# Designing a nanobody against a RelE/ParE family toxin

The target is a type II toxin-antitoxin system RelE/ParE family toxin from Flexithrix dorotheae: MELYQVIFSHKAFEDVQEAVEWYEEQKQGLGIEFTLKLEEAKVLLESNPELYRKVEAEIRKMSLKKFPYALFYEIDEPAREVGIIAVLHHKRGPEVFKKRLKLE

The starting nanobody, numbered sequentially along its chain, is: EVQLVESGGGLVQAGGSLRLSCAASGSFDGVLLMRWYRQAPGKQRELVASITSGGRTNYVDSVKGRFTISRDNAENTLYLQMNSLKPEDTAVYYCWDLRLDNNINRYWGQGTQVTVSS

Predicted structure:
């Protein structure tokens, strides 16, 4: 079975940097735990990206375990790629990711 | 693949200073968190200091006020300025890097020896 290649956009990478920054400020090592859960999510998307529901057009949402964050992504089936467009705290809501879509 | 290479270790008398460097073979653009660890003979490796991509620092209590972690993004180099060194600081010092490039990767340096004589 072929795996999907998961690719973080520049903005999604900045989201991860901000999250790690914030969690390390709260407790040393908590940012590392955040990346472990992000890594688990990435592995699931590599094999089964269609398991999670669409929330806007072709964009899907996957919630992280333990942390109140979600990955927003789209699937490029011809390329077998999963593009992570945002990694956002639940309270920042769809407004941030909708603005990001318009700036494509 | 990233390689981390430490330098600047050596023998120094108590009360002296050393500056450790950790040169990365790649850009810091993907870095999430960097740390210095140390391991004294017969002991477990322990955290010394950490710095986030945004520049926020944290230190173990035994080195607060004496050690300063910093990074130079233009030179892709992490530093540890060690002042007022004590024999208890004698250890191999390791650079550590957590980053998001194609994957979430963790890299270790090979270590540099710091020996503080009384």
């Amino acid at each position: 079975m072929e795996l999907y290649q998961v690719i973080f956009s520049h903005k999604a990478f900045e989201d991860v940097q901000e999250a790690v920054e914030w969690y390390e400020e709260q407790k040393q090592g908590l940012g590392i735990e955040f990346t472990l859960k992000l890594e688990e999510a990435k592995v699931l998307l590599e094999s089964n990206p269609e398991l999670y529901r669409k929330v806007e057009a072709e964009i899907r949402k996957m919630s992280l375990k333990k942390f109140p964050y979600a990955l927003f992504y789209e699937i490029d089936e011809p390329a077998r790629e999963v593009g992570i467009i945002a990694v956002l705290h639940h309270k920042r809501g769809p407004e941030v990711f909708k603005k990001r879509l318009k700036l494509e | 693949e990233v390689q981390l290479v430490e330098s600047g270790g050596g023998l120094v008398q108590a009360g002296g200073s050393l500056r450790l460097s950790c040169a990365a073979s790649g850009s810091f653009d993907g870095v999430l968190l960097m740390r210095w660890y140390r391991q004294a003979p017969g002991k477990q490796r322990e955290l010394v200091a950490s710095i986030t991509s945004g520049g926020r620092t944290n230190y173990v209590d035994s080195v607060k006020g004496r050690f300063t972690i910093s990074r130079d993004n233009a030179e892709n180099t992490l530093y540890l300025q060690m002042n007022s060194l004590k024999p208890e600081d004698t250890a191999v010092y390791y650079c550590w890097d957590l980053r998001l490039d194609n994957n979430i990767n963790r890299y270790w340096g090979q270590g540099t020896q710091v020996t503080v004589s009384s």

All structures and binding effects here are model predictions, not experimental findings.

## The binding loops and the target's glutamates

Would mutating the binder's Gly30 to Asn, Arg56 to Lys and Arg106 to Glu change its predicted binding? Yes, it binds more strongly in the model, and this variant becomes the parent sequence. In CDR1, Asn30 packs against target Phe13, which glycine only grazed. In CDR2, Lys56 rests on target Glu21 and Glu25 without arginine's salt bridges. In CDR3, Glu106 gives up the bonds to target Thr35 and Glu39. Those polar links seem dispensable, though no single mutation can be credited.

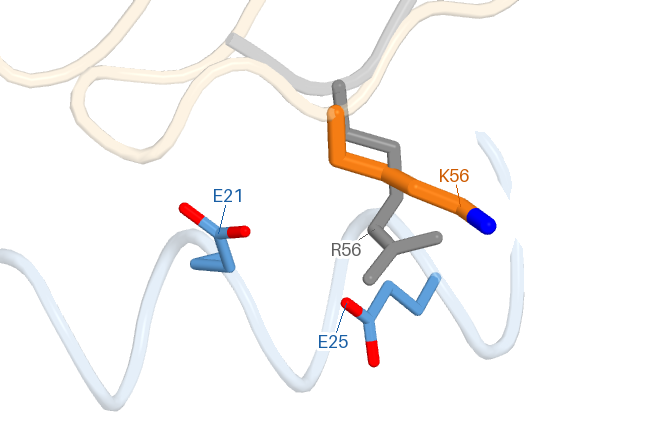
Arg56 to Lys beside target Glu21 and Glu25, with the old side chain gray, the new one orange and target residues blue. In every panel, a dashed line is a polar contact in that particular model; the text counts only contacts that most of the models share.

Does changing Asp29 to Asn, Thr52 to Ser and Gly54 to Asp improve predicted binding? No, it makes it worse. Asn29 loses a backbone hydrogen bond to target Gln17. Ser52 lacks threonine's hydrogen bond to target Glu21 and its packing on Glu24. Asp54 brings negative charge close to target Glu21 and Glu25, a likely source of repulsion.

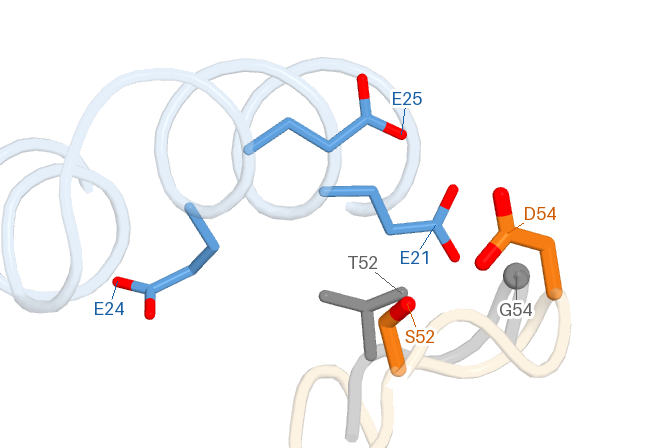
Thr52 to Ser and Gly54 to Asp, with target Glu21, Glu24 and Glu25.

What is the expected outcome of Asp29 to His, Asn58 to Ser and Ile104 to Leu? Probably diminished binding. His29 keeps the backbone bond to target Gln17, and Ser58 gains a hydrogen bond to target Gln28 as binder Ser50 loses one. Leu104 stays on target Thr35 but trades Leu38 for Glu39. These exchanges do not clearly explain the decline.

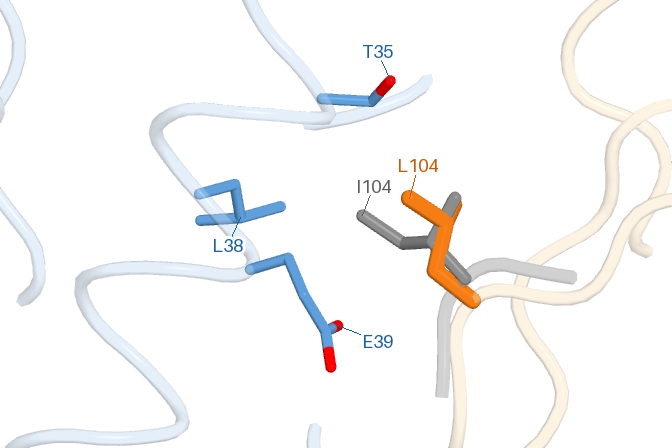
Ile104 to Leu, with target Thr35, Leu38 and Glu39.

## Around the target's Ile32 and Thr35

Would Leu33 to Lys, Thr52 to Lys and Lys56 to Asn alter predicted binding? Yes, it becomes far weaker, and the model cannot place the binder reliably. In the parent sequence, Leu33 lies against target Glu24 and Ile32, while Thr52 and Lys56 face the glutamates. Lysine might seem suited to an acidic surface, but burying it against isoleucine is plausibly costly.

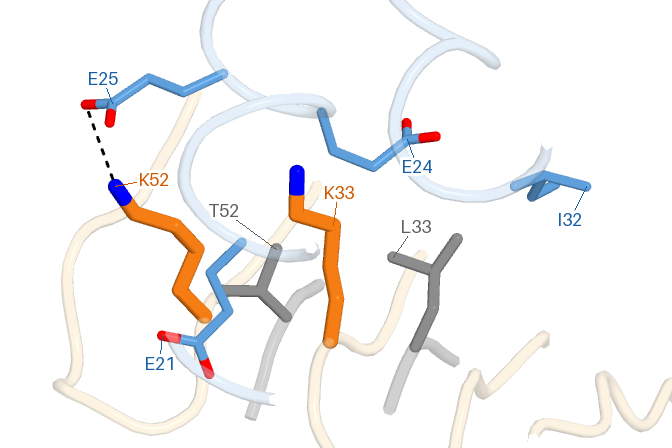
Thr52 to Lys and Leu33 to Lys, with target Glu21, Glu24, Glu25 and Ile32.

Do Leu33 to Phe, Ser50 to Thr and Asn58 to Tyr help in the model? No, they make binding much worse. Phe33 keeps target Ile32 but exchanges Glu24 for Val20. Thr50 loses the hydrogen bond to target Gln28, and Tyr58 only skims target Glu25. All these side chains are larger, so poor fit is a possible cause.

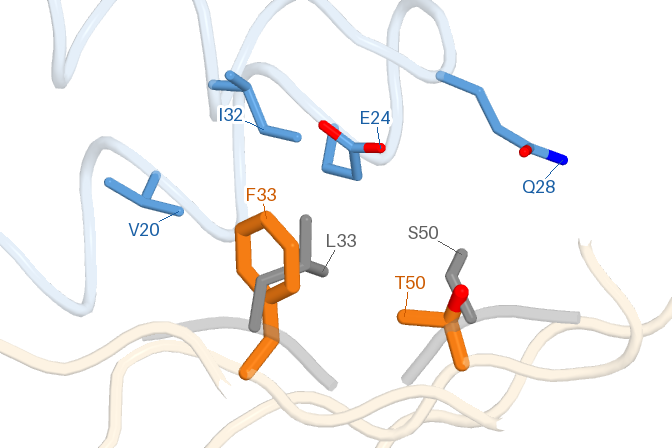
Leu33 to Phe and Ser50 to Thr, with target Val20, Glu24, Gln28 and Ile32.

What should we expect from Arg35 to Lys with Leu98 to Arg? Probably greatly diminished binding, with no dependable bound arrangement. The binder's Arg35 had only light contacts around target Glu24 and Ile32, whereas Leu98 sat against target Thr35. A long, charged arginine may be a poor substitute for that nonpolar contact.

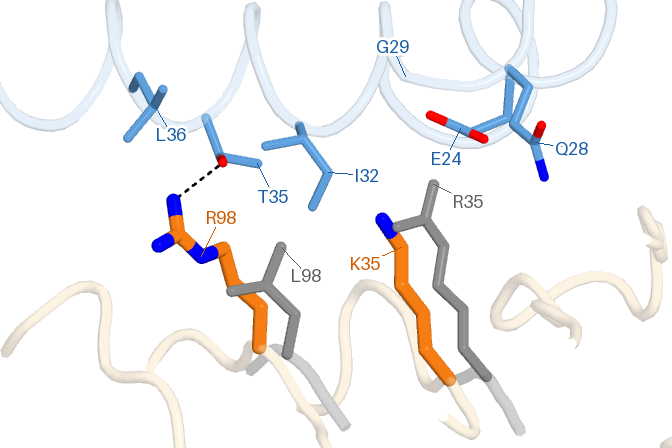
Leu98 to Arg and Arg35 to Lys, with target Glu24, Gln28, Ile32 and Thr35.

## CDR3 and the target's Lys42 and phenylalanines

Would Arg35 to Lys, now paired with Asn103 to Phe, shift predicted binding? Yes, it is far weaker. Lys35 touches the target as lightly as arginine did. Phe103 cannot make asparagine's hydrogen bond to target Lys42, and its ring finds little to hold among the charged residues there. Backbone bonds to target Gln17 and Glu21 also disappear. Since Lys35 is shared with the previous variant, it could contribute to both losses.

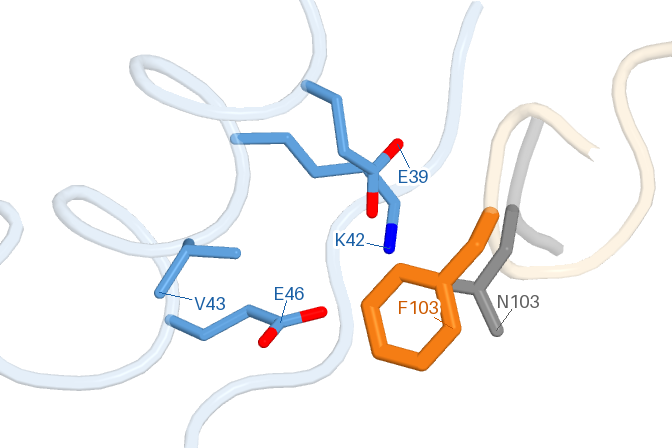
Asn103 to Phe, with target Glu39, Lys42, Val43 and Glu46.

Does Asp29 to Glu with Asn103 to Ser improve predicted binding? No, it is roughly neutral, and the parent sequence stays. Glu29 loses the backbone bond to target Gln17, while Ser103 preserves the hydrogen bond to target Lys42. A small hydroxyl apparently can stand in for the amide.

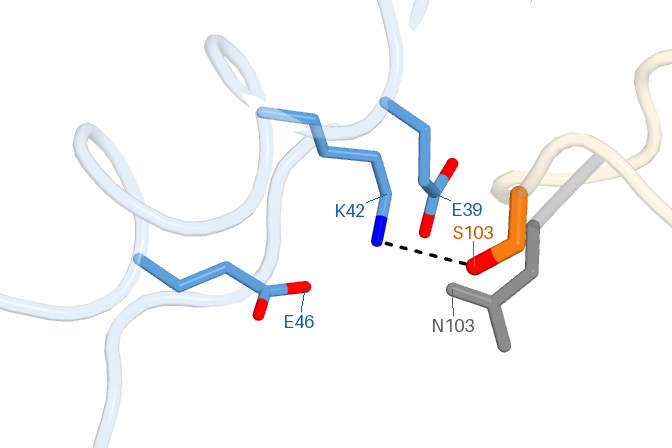
Asn103 to Ser, with target Glu39, Lys42 and Glu46.

What is the likely effect of Gly54 to Ser and Leu100 to Arg? Binding is expected to fall sharply. Ser54 still hydrogen-bonds to target Glu21, and Arg100 lies against target Phe8 and Phe13, as leucine did. However, it brings charge into a hydrophobic patch, which may be costly even with the contacts retained. Binder Asn30 also slips off target Phe13.

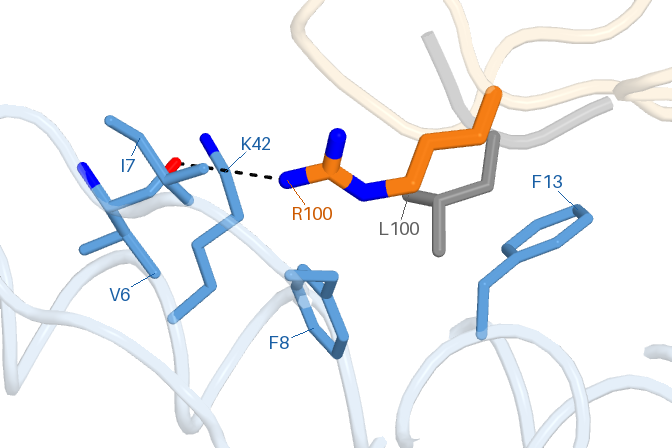
Leu100 to Arg, with target Val6, Phe8, Phe13 and Lys42.

## Along the target's helices

Would Thr52 to Ile and Lys56 to Ile make a difference in the model? Yes, binding is much weaker. Ile52 keeps the packing on target Glu21 and Glu24 but has no hydroxyl to bond with Glu21. Ile56 rests only on target Glu25, and CDR1 loses its backbone bonds to target Gln17. Nonpolar side chains probably leave these carboxylates short of partners.

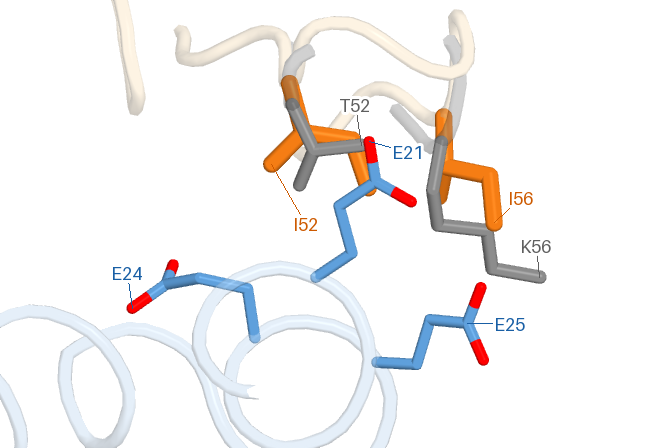
Thr52 to Ile and Lys56 to Ile, with target Glu21, Glu24 and Glu25.

Is predicted binding improved by Leu32 to Ile, Leu33 to Tyr and Asn58 to Tyr? No, it is far worse, and no convincing complex emerges. Leu32 had packed against target Val16 and Gln17, and Leu33 against Glu24 and Ile32. Altered branching and added bulk may spoil that fit, although Tyr58, seen in an earlier large decline, is also suspect.

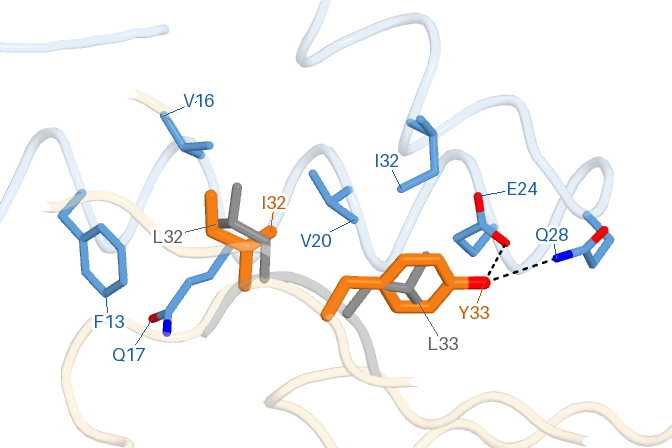
Leu32 to Ile and Leu33 to Tyr, with target Val16, Gln17, Val20, Glu24 and Ile32.

What outcome is expected for Leu33 to Asn with Ile104 to Pro? Probably a large loss of binding, with the binder's placement uncertain. Asparagine puts a polar group where leucine met target Ile32. Proline removes the side chain that covered target Thr35 and Leu38, and may also distort CDR3.

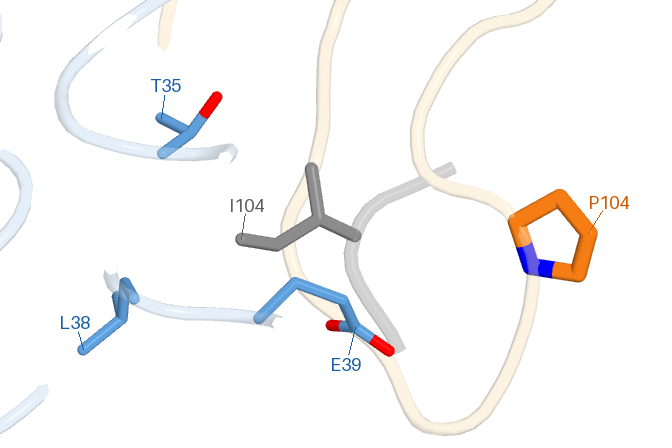
Ile104 to Pro, laid onto the parent's pose, with target Thr35, Leu38 and Glu39.

## The edges of the interface

Would Ser53 to Gly with Asn103 to Ser change predicted binding? Yes, it is stronger, and both mutations enter the parent sequence. Ser103 keeps the bond to target Lys42, while Gly53 has less contact with target Gln17 than serine had. Other contacts with target Phe13, Gln17 and Glu21 are lost, so the contacts do not explain the gain. Glycine may let CDR2 settle more comfortably, but neither mutation is tested alone.

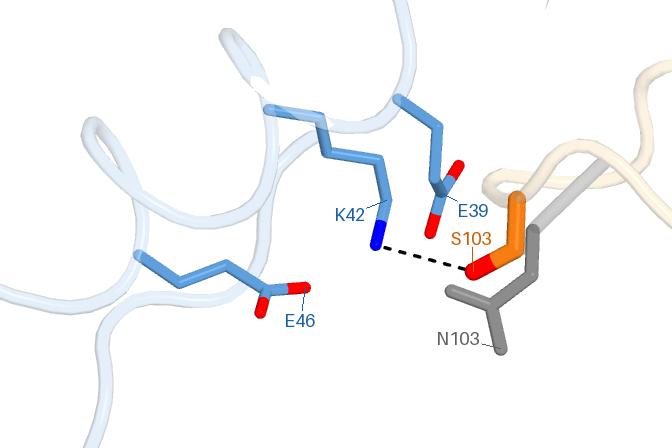
Asn103 to Ser, with target Glu39, Lys42 and Glu46.

Do Asn58 to Met, Tyr59 to Asp and Ile104 to Val improve predicted binding? Yes, and they are carried forward. Asn58 packed only on target Gln28, whereas flexible Met58 also lies along Glu24 and Glu25. Asp59 turns a glancing contact with target Gln28 into a backbone hydrogen bond. Val104 packs less on target Glu39 but keeps its backbone bond there and its contact with Thr35. The broader CDR2 contact plausibly helps.

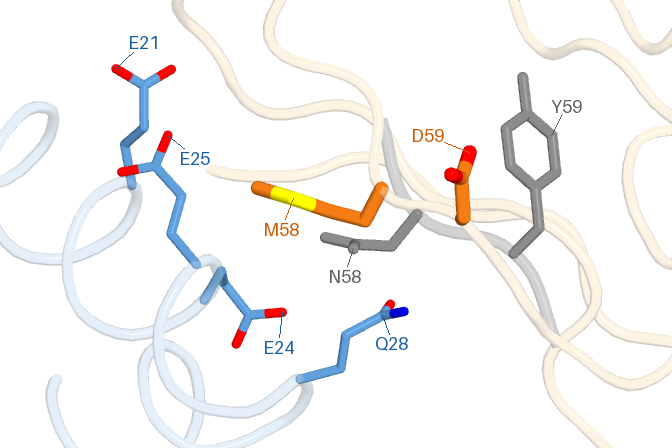
Asn58 to Met and Tyr59 to Asp, with target Glu21, Glu24, Glu25 and Gln28.

What is expected from Asn30 to Arg and Val104 to Thr? Probably unchanged binding, so neither is kept. Arg30 packs more closely on target Phe13 and bonds to the backbone of target Phe8. Thr104 retains valine's contacts and adds a hydrogen bond to target Glu39. Such bonds may merely replace those that polar groups already make with water.

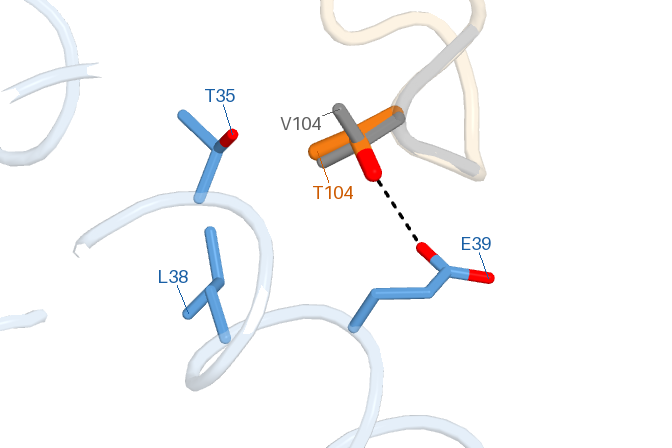
Val104 to Thr, with target Thr35, Leu38 and Glu39.

Would Ser50 to Val, Trp96 to Tyr and Leu100 to Phe affect predicted binding? Yes, it is weaker. Val50 loses serine's light contact with the target, and Tyr96 only brushes target Ile32, which tryptophan covered. Phe100 keeps target Phe8 and Phe13 but swaps Val16 for Leu38. Binder Leu98 also leaves target Thr35, suggesting that CDR3 fits less well.

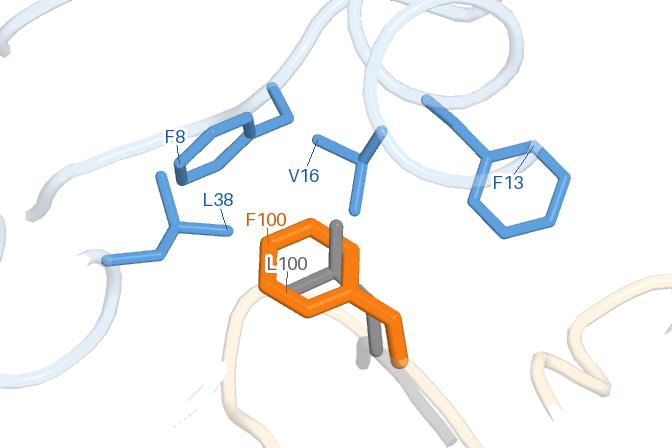
Leu100 to Phe, with target Phe8, Phe13, Val16 and Leu38.

## What the target wants

The best design overall carries Asn30, Gly53, Lys56, Met58, Asp59, Ser103, Val104 and Glu106. It is predicted to bind far better than the start, with a confidently modelled interface.

Its sequence is: EVQLVESGGGLVQAGGSLRLSCAASGSFDNVLLMRWYRQAPGKQRELVASITGGGKTMDVDSVKGRFTISRDNAENTLYLQMNSLKPEDTAVYYCWDLRLDNSVNEYWGQGTQVTVSS

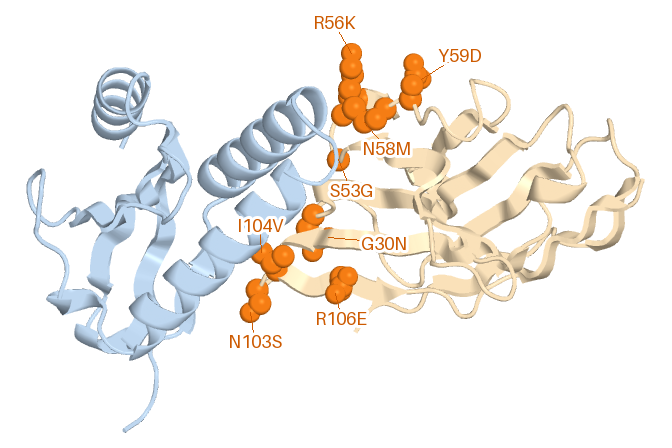
The final complex, with the target pale blue, the binder pale orange and side chains that differ from the start as orange spheres.

Because the mutations come in groups, preferences at single positions are inferences. The predictions favor keeping the binder's hydrophobic core: Leu32 and Leu100 on the patch around target Phe13 and Val16, Leu33 and Trp96 on target Ile32, and Leu98 on target Thr35. Position 104 also meets Thr35 and accommodates a branched side chain such as valine or threonine.

Around that core, they favor polar partners. Binder Thr52 hydrogen-bonds to target Glu21, while Arg35 and Lys56 form salt bridges with target Glu24 and Glu25. Binder Ser103 bonds to target Lys42, and the backbones of binder Val31 and Asp59 hold target Gln17 and Gln28. Flexible methionine suits position 58.

The predictions disfavor variants that put charge or extra bulk into the leucine core, an acid at position 54, isoleucines facing the target's glutamates, an aromatic ring at 58 or 103, or proline at 104. Extra hydrogen bonds at the rim do not by themselves guarantee better predicted binding.